Client: The target is a glutaredoxin-dependent peroxiredoxin from a flowering plant, with this sequence: MAPIGVGDTLPDGQVGWFDEEDKLQQVSIHGLAAGKKVVLFGVPGAFTPTCSNQHVPGFINQAEQLKAKGVDDILLISVNDPFVMKAWAKTYPENKHVKFLADGLGTYTKALGLELDLSEKGLGIRSR

The starting binder is a nanobody: EVQLLESGGGEVQPGGSLRLSCAASGFTFSDYGMSWYRQAPGKQREWVSTIRRSGSTDYAESVKGRFTISRDNAKNTLYLQMSSLRAEDTAVYYCAKSVLNIGGGGWIIKYYEYWGQGTLVTVKP

Modelled complex:
């Protein structure tokens, strides 16, 4: 499956997350992005060293600037279940703006064309 | 400046048909995916259909088999052919231009949409 590219449209898909009332929700990507400016970024998996120590803190630190430039939502997607994503998000108490979304079956990552087979490392099918 | 001007809305009886148009200017129309959204009174705006640069299409489940999205790149015009209309299809319909950029070594997707002013479709009870 070809990776999503410049000029493509964002495919729809279902992702999971715990809302502000700590309720598990399934939401559509089109529902989250409709009528908005969004930044979507992916990681191979929650708690992996480079993602946890560099990429996610980078977005958290820049989130205020992105929102000031008109970005409505900042969406992190990972091939993990929503309980793992909730626990991972709690390790960043400074985070105010990044929504940690669970693509637990990896189906949205596949729709984006961003799958990476990490089975040799014991991680299964994840994202690039 | 991106401009999107919807037209073709009106009143129709259940089971009827309408064709919506969206005249686009201010950008290279053929380089972008285009979408239709709708918003019924008191409800959130919902996605209806998308046509990609390639011409491939997707539809919301609620409109599959009844609505057809198309584009004419020579006329810079997006269309939505609606048939078998139902009361629940009553809404303001919006044309949208999608912008998708890739950054950060391919891991970052920046996505936004530009919107038209909308055209009202009313399906009479």
């Amino acid at each position: 499956m070809a990776p999503i590219g410049v000029g493509d449209t964002l495919p729809d898909g279902q992702v999971g997350w715990f809302d502000e009332e700590d309720k598990l929700q399934q939401v559509s990507i089109h529902g989250l992005a409709a009528g908005k400016k969004v930044v979507l970024f992916g990681v191979p998996g929650a708690f992996t060293p480079t993602c946890s120590n560099q990429h996610v803190p980078g977005f958290i630190n820049q989130a205020e600037q992105l929102k000031a430039k008109g970005v409505d939502d900042i969406l992190l997607i990972s091939v993990n279940d929503p309980f793992v994503m909730k626990a991972w998000a709690k390790t960043y108490p400074e985070n105010k703006h990044v929504k940690f979304l669970a693509d637990g079956l990896g189906t949205y990552t596949k729709a984006l064309g961003l799958e990476l087979d990490l089975s040799e490392k014991g991680l299964g099918i994840r994202s690039r | 400046e991106v401009q999107l001007l919807e037209s073709g809305g009106g009143e129709v009886q259940p089971g009827g048909s309408l064709r919506l148009s969206c005249a686009a200017s201010g950008f290279t129309f053929s380089d972008y995916g285009m979408s239709w959204y709708r918003q019924a009174p008191g409800k959130q705006r919902e996605w209806v259909s998308t046509i990609r640069r390639s011409g491939s299409t997707d539809y919301a489940e609620s409109v599959k088999g009844r609505f057809t999205i198309s584009r004419d790149n020579a006329k810079n015009t997006l269309y939505l052919q609606m048939s078998s209309l139902r009361a629940e299809d009553t809404a303001v319909y919006y044309c949208a231009k999608s912008v998708l950029n890739i950054g950060g070594g391919g891991w970052i997707i920046k996505y936004y949409e530009y919107w038209g002013q909308g055209t009202l479709v009313t399906v009479k009870p």

Where does it sit?

Consultant: It covers the target's loop from I4 to L10, while its CDR3 loop pairs with the target's strand from K37 to G42. Numbering runs sequentially along each chain, without an antibody scheme. All structures and outcomes here are computed predictions, untested by experiment.

Client: Take L to I at position 100 of the binder. Is that an upgrade or a downgrade for binding?

Consultant: A predicted upgrade, so it becomes the parent, the design that further changes build on. This CDR3 residue keeps target I4, D8 and T9 but gives up L10 and a backbone hydrogen bond with G7, which binder Y32 now touches. Isoleucine branches closer to the backbone and may steady the loop, though the contacts alone don't explain the gain.

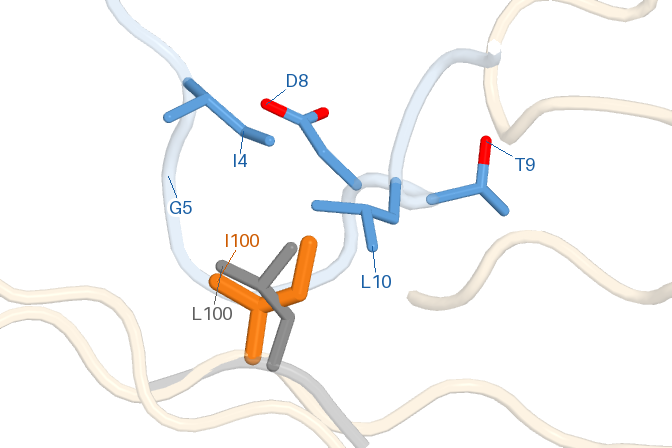
L to I at position 100 beside target I4, D8 and T9, with the old side chain gray, the new one orange and target residues blue. Dashes in these pictures mark polar contacts in a single prediction; the description keeps to bonds found in a majority of the models.

Client: With R to N at position 53 and S to K at position 98, does the variant retain less affinity than the parent?

Consultant: Yes, far less is predicted. In the parent, R53 forms a salt bridge with target D8, and S98 touches target T9. The variant has no reliable placement, so neither change can be singled out.

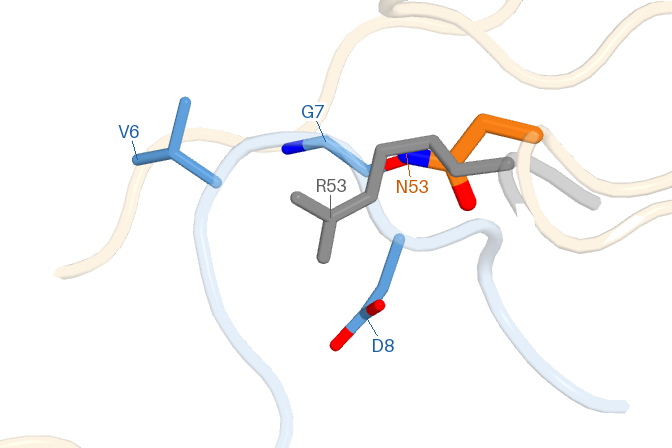
R to N at position 53, near target V6, G7 and D8.

Client: Which way does binding move with G to A at position 33 and W to D at position 107?

Consultant: Downward, in the prediction. Binder W107 nestles among target L40, F41, I77, L112 and L114, whereas aspartate only skims that patch. A charge probably suits such a greasy surface poorly, although binder A33 also alters the interface, adding contact with target D8 and T9.

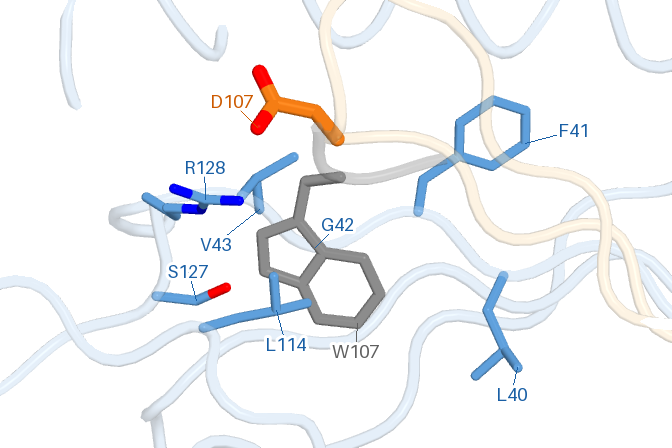
W to D at position 107, near target L40, F41 and L114.

Client: Is I to L at position 100 with W to Y at position 107 an upgrade or a downgrade?

Consultant: A predicted downgrade. Tyrosine leaves the hydrophobic patch and the backbone bond with target G42, keeping only target R128. Leucine reverses the earlier favorable change, so both may contribute.

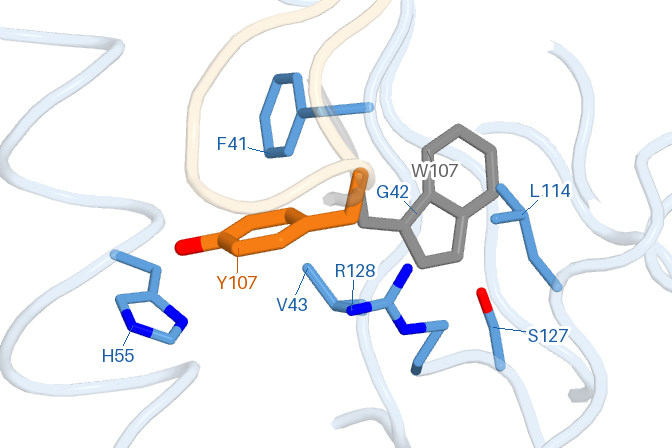
W to Y at position 107, near target F41, G42 and R128.

Client: Is less affinity retained with Y to A at position 32, T to S at position 50, W to F at position 107 and K to L at position 110?

Consultant: No, it is predicted to hold more, and this becomes the parent. Binder L110 rests against target K37, plausibly a better neighbor than another lysine. Binder S50 keeps target T9, A32 largely releases target G7, and F107 leans only on target R128. The four changes share the result.

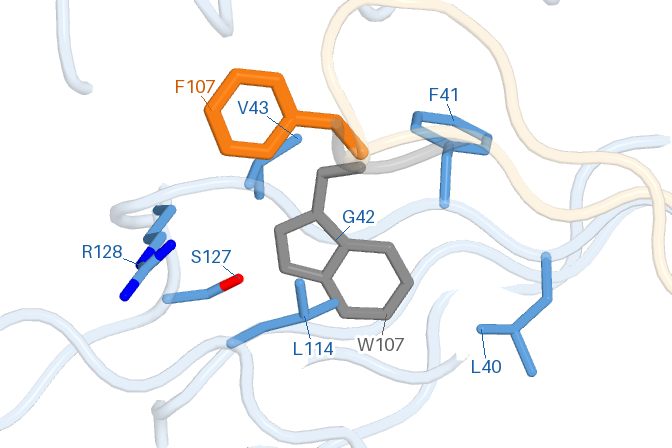
W to F at position 107, near target F41, G42 and R128.

Client: What direction does binding take with G to Y at position 33, I to K at position 108, I to F at position 109 and L to N at position 110?

Consultant: Sharply downward, as modelled. The parent's I108, I109 and L110 lie against target F59, L40 and K37 respectively. Added bulk or polarity could disrupt that stretch, but no dependable structure emerges to show how.

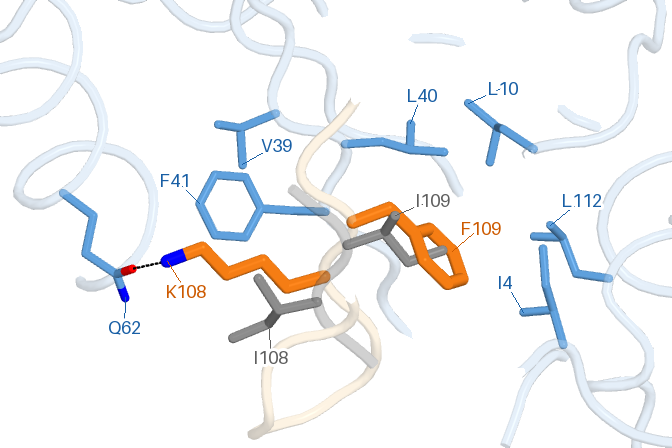
I to K at position 108 and I to F at position 109, near target I4, L40 and F41.

Client: Upgrade or downgrade for S to N at position 35, S to R at position 50, Y to F at position 111 and Y to R at position 112?

Consultant: A large predicted downgrade. Binder R112 brings a positive charge beside target K37, where tyrosine lay, so repulsion is plausible. Binder F111 preserves the backbone bond with target V38, and N35 stays peripheral. New hydrogen bonds from binder R50 to target T9 don't rescue the variant.

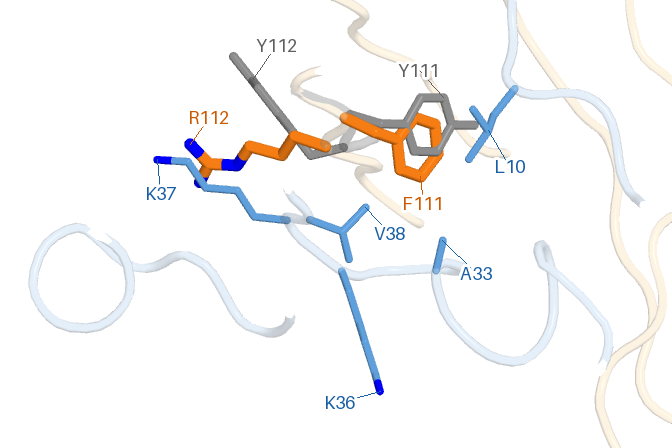
Y to F at position 111 and Y to R at position 112, near target L10, K37 and V38.

Client: Does S to T at position 50, alone, retain less affinity?

Consultant: Yes, predicted affinity is lower. Both side chains touch target T9 from CDR2, so the contacts offer no clear cause. Threonine's extra methyl group may fit awkwardly.

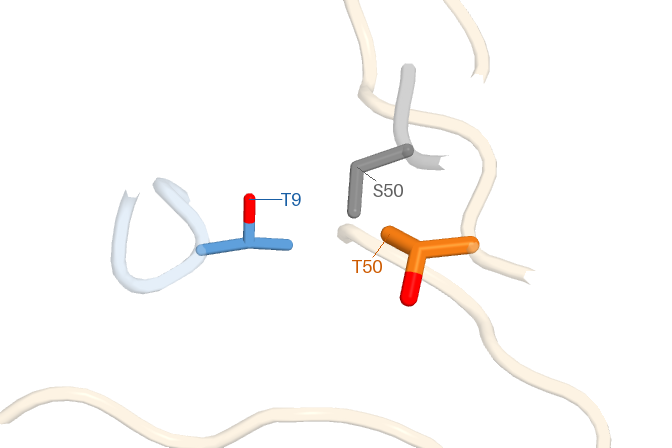
S to T at position 50, beside target T9.

Client: Where does binding go with M to N at position 34, S to T at position 50, F to Q at position 107 and I to L at position 109?

Consultant: It is predicted to deteriorate greatly. Binder L109 loses isoleucine's contact with target L112, and T50 hardly reaches target T9. Binder Q107 gains hydrogen bonds to the target backbone at G42 and R128, apparently too little compensation. Binder position 34 usually faces a nanobody's core, so asparagine might also unsettle the fold.

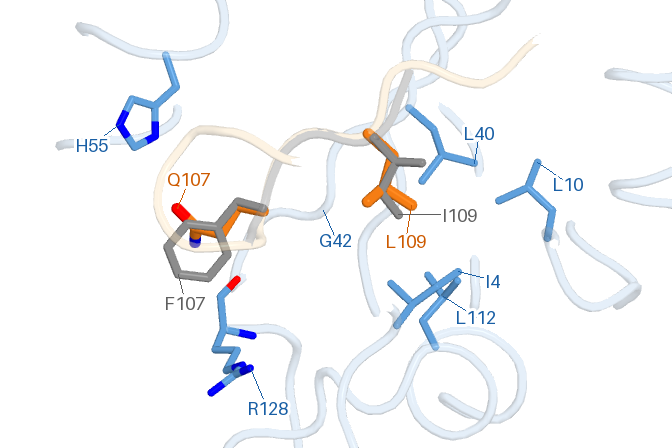
F to Q at position 107 and I to L at position 109, near target L40, G42 and R128.

Client: Are R to T at position 52 and S to D at position 98 an upgrade or a downgrade?

Consultant: A predicted upgrade, and both carry into the new parent. Position 52 still touches target D8, and position 98 target T9. Farther away, binder F107 moves from target R128 into the hydrophobic patch around F41. The pair may help CDR3 settle, but their separate effects are unknown.

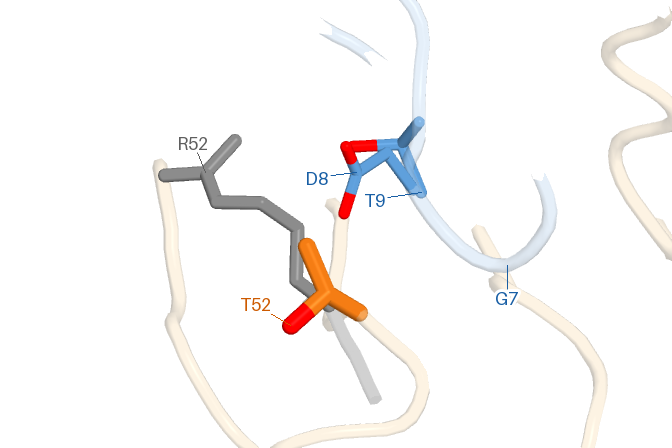
R to T at position 52, near target G7, D8 and T9.

Client: On this parent, does S to T at position 50 retain less affinity?

Consultant: Yes, much less is expected. Threonine loses target T9 and only grazes target H30. Binder G33 and R53 both lose backbone bonds with target G7, although R53 gains a salt bridge with target D8. One methyl group seems enough to shift the fit against this loop.

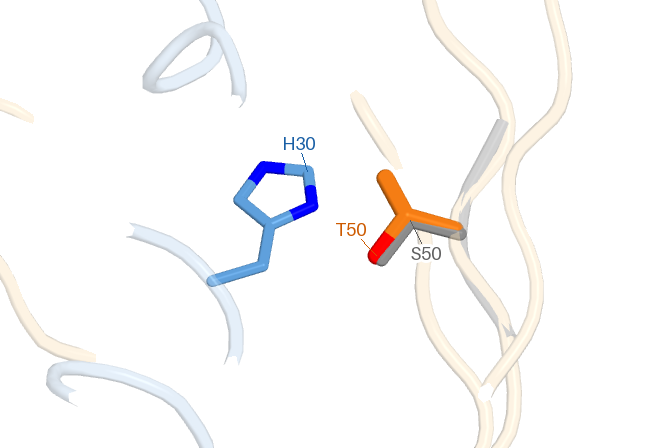
S to T at position 50 near target H30, with the old binder laid onto the new pose.

Client: Which way does binding move with F to D at position 107, I to Y at position 108, Y to R at position 112 and E to P at position 113?

Consultant: Steeply downward, by prediction. Binder D107 gives up most of the hydrophobic patch, Y108 shifts from target F59 to V39 and F41, and binder R112 meets the like charge of target K37. Proline loses glutamate's hydrogen bond to the backbone of target G35. Any of these could contribute.

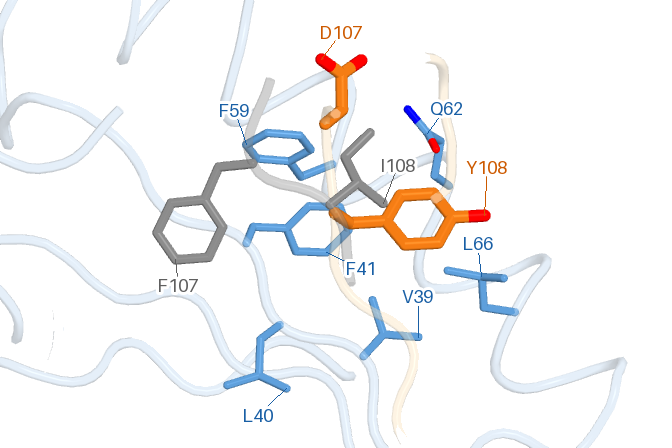
F to D at position 107 and I to Y at position 108 near target V39, F41 and F59, with the old binder laid onto the new pose.

Client: Consider S to T at position 50, T to R at position 52, R to K at position 53 and Y to A at position 112. Upgrade or downgrade?

Consultant: A large predicted downgrade. The parent uses these positions to touch target T9, D8, G7 and K37, and the variant cannot be placed with confidence. Threonine at 50 is unfavorable by itself, so the other changes are hard to judge.

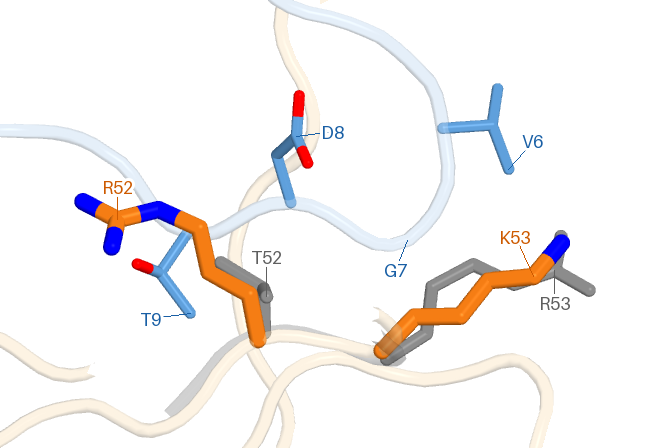
T to R at position 52 and R to K at position 53 near target G7 and D8, with the variant laid onto the parent's pose.

Client: Is less affinity retained with S to K at position 35, S to R at position 50, I to L at position 100 and L to F at position 110?

Consultant: Yes, far less, as computed. Binder L100 trades target D8 and T9 for L10, while binder F110 trades target K37 for V39. Neither new positive side chain engages firmly, and binder R53 loses its backbone bond with target G7. Together these suggest a looser hold on the target's loop.

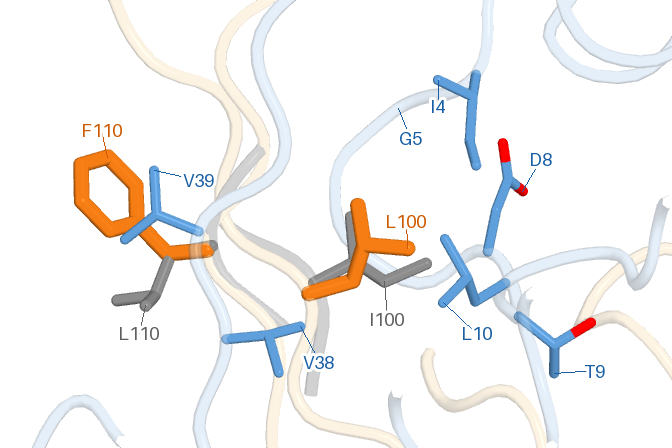
I to L at position 100 and L to F at position 110, near target I4, L10 and V39.

Client: What is the direction for S to P at position 50 with L to D at position 110?

Consultant: Predicted binding falls a long way. Proline still touches target T9, but aspartate loses leucine's contact with target K37, despite their opposite charges. Nonpolar contact with the lysine's long stem may matter more here, and proline may also strain the binder's backbone.

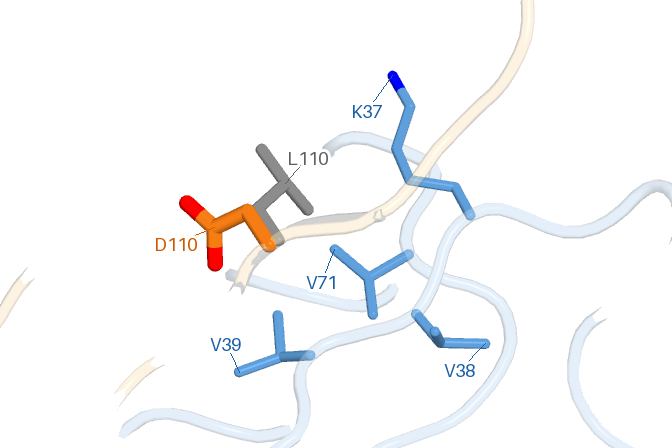
L to D at position 110, near target K37, V38 and V39.

Client: Is I to N at position 108 an upgrade or a downgrade?

Consultant: Neither; the prediction is a sideways move, and the parent stays. Asparagine only brushes target F59, where isoleucine rests, while binder F107 and I109 pick up target L40. The lost contact seems either dispensable or compensated.

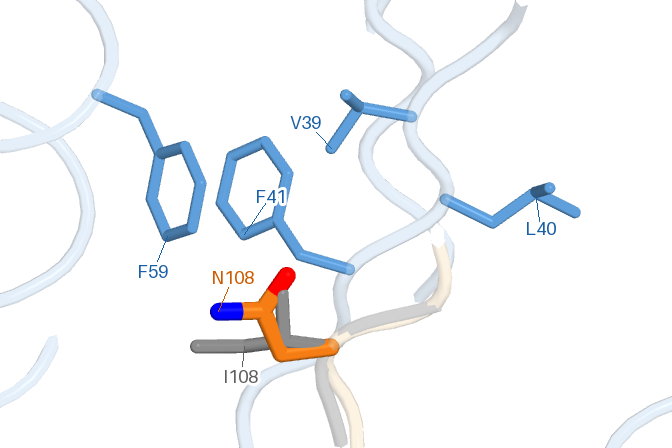
I to N at position 108, near target V39, F41 and F59.

Client: Does R to K at position 53 with D to G at position 98 retain less affinity?

Consultant: Yes, the predicted loss is large. The parent's R53 bonds through its backbone to target G7, and its D98 touches target T9. Glycine might loosen the base of CDR3, but without a trustworthy complex that remains a guess.

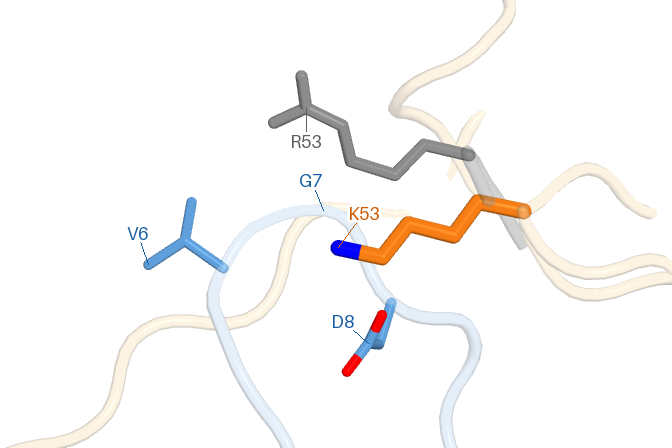
R to K at position 53, near target V6, G7 and D8.

Client: How does binding shift with D to L at position 98 and F to Y at position 107?

Consultant: Strongly downward, in the model. Tyrosine keeps the backbone bond with target G42 but leaves the hydrophobic patch for target R128, perhaps because its hydroxyl is costly to bury. Leucine still touches target T9, yet binder G33 loses its bond with target G7, so either change may matter.

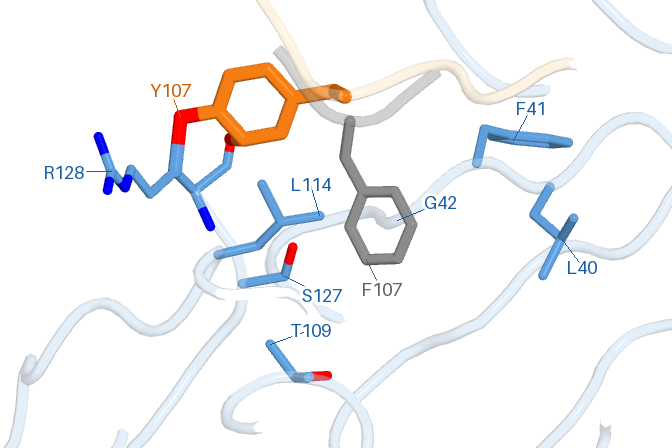
F to Y at position 107, near target F41, G42, L114 and R128.

Client: Which design comes out best overall?

Consultant: This one, predicted to bind far better than the start: EVQLLESGGGEVQPGGSLRLSCAASGFTFSDAGMSWYRQAPGKQREWVSSITRSGSTDYAESVKGRFTISRDNAKNTLYLQMSSLRAEDTAVYYCAKDVINIGGGGFIILYYEYWGQGTLVTVKP

It carries Y to A at position 32, T to S at position 50, R to T at position 52, S to D at position 98, L to I at position 100, W to F at position 107 and K to L at position 110.

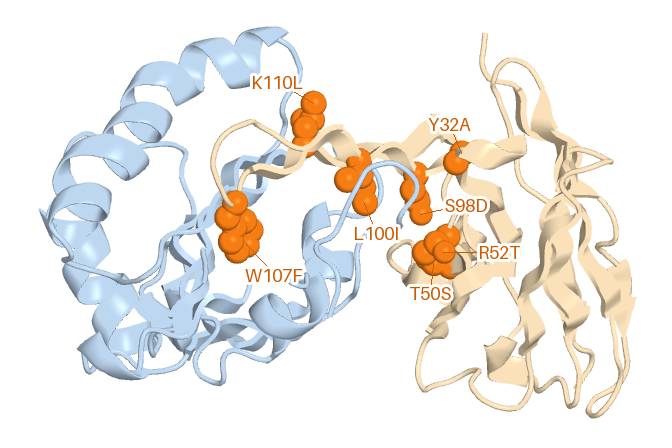
The whole final complex, with the target pale blue, the binder pale orange and side chains that differ from the start as orange spheres.

Client: So what does this target want from a binder?

Consultant: The predictions favor a largely hydrophobic CDR3 paired along the target's strand, with binder F107, I109 and Y111 making backbone bonds to target G42, L40 and V38. Their side chains cover nonpolar surface: phenylalanine by target F41, I77 and L114, isoleucine by target I4 and L112, and tyrosine by target L10 and A33. Binder L110 and Y112 give target K37 uncharged neighbors, while binder position 108 tolerates asparagine.

Against the target's loop, the predictions favor isoleucine at 100 over leucine and serine at 50 over threonine, both supported by single changes. Binder T52 and D98 are favored as a pair, with G33 and R53 holding the backbone of target G7.

They lean against larger residues or proline at 50, aspartate, glutamine or tyrosine at 107, charge at 110 and arginine at 112. Apart from threonine at 50, those warnings come from combined changes and are less certain.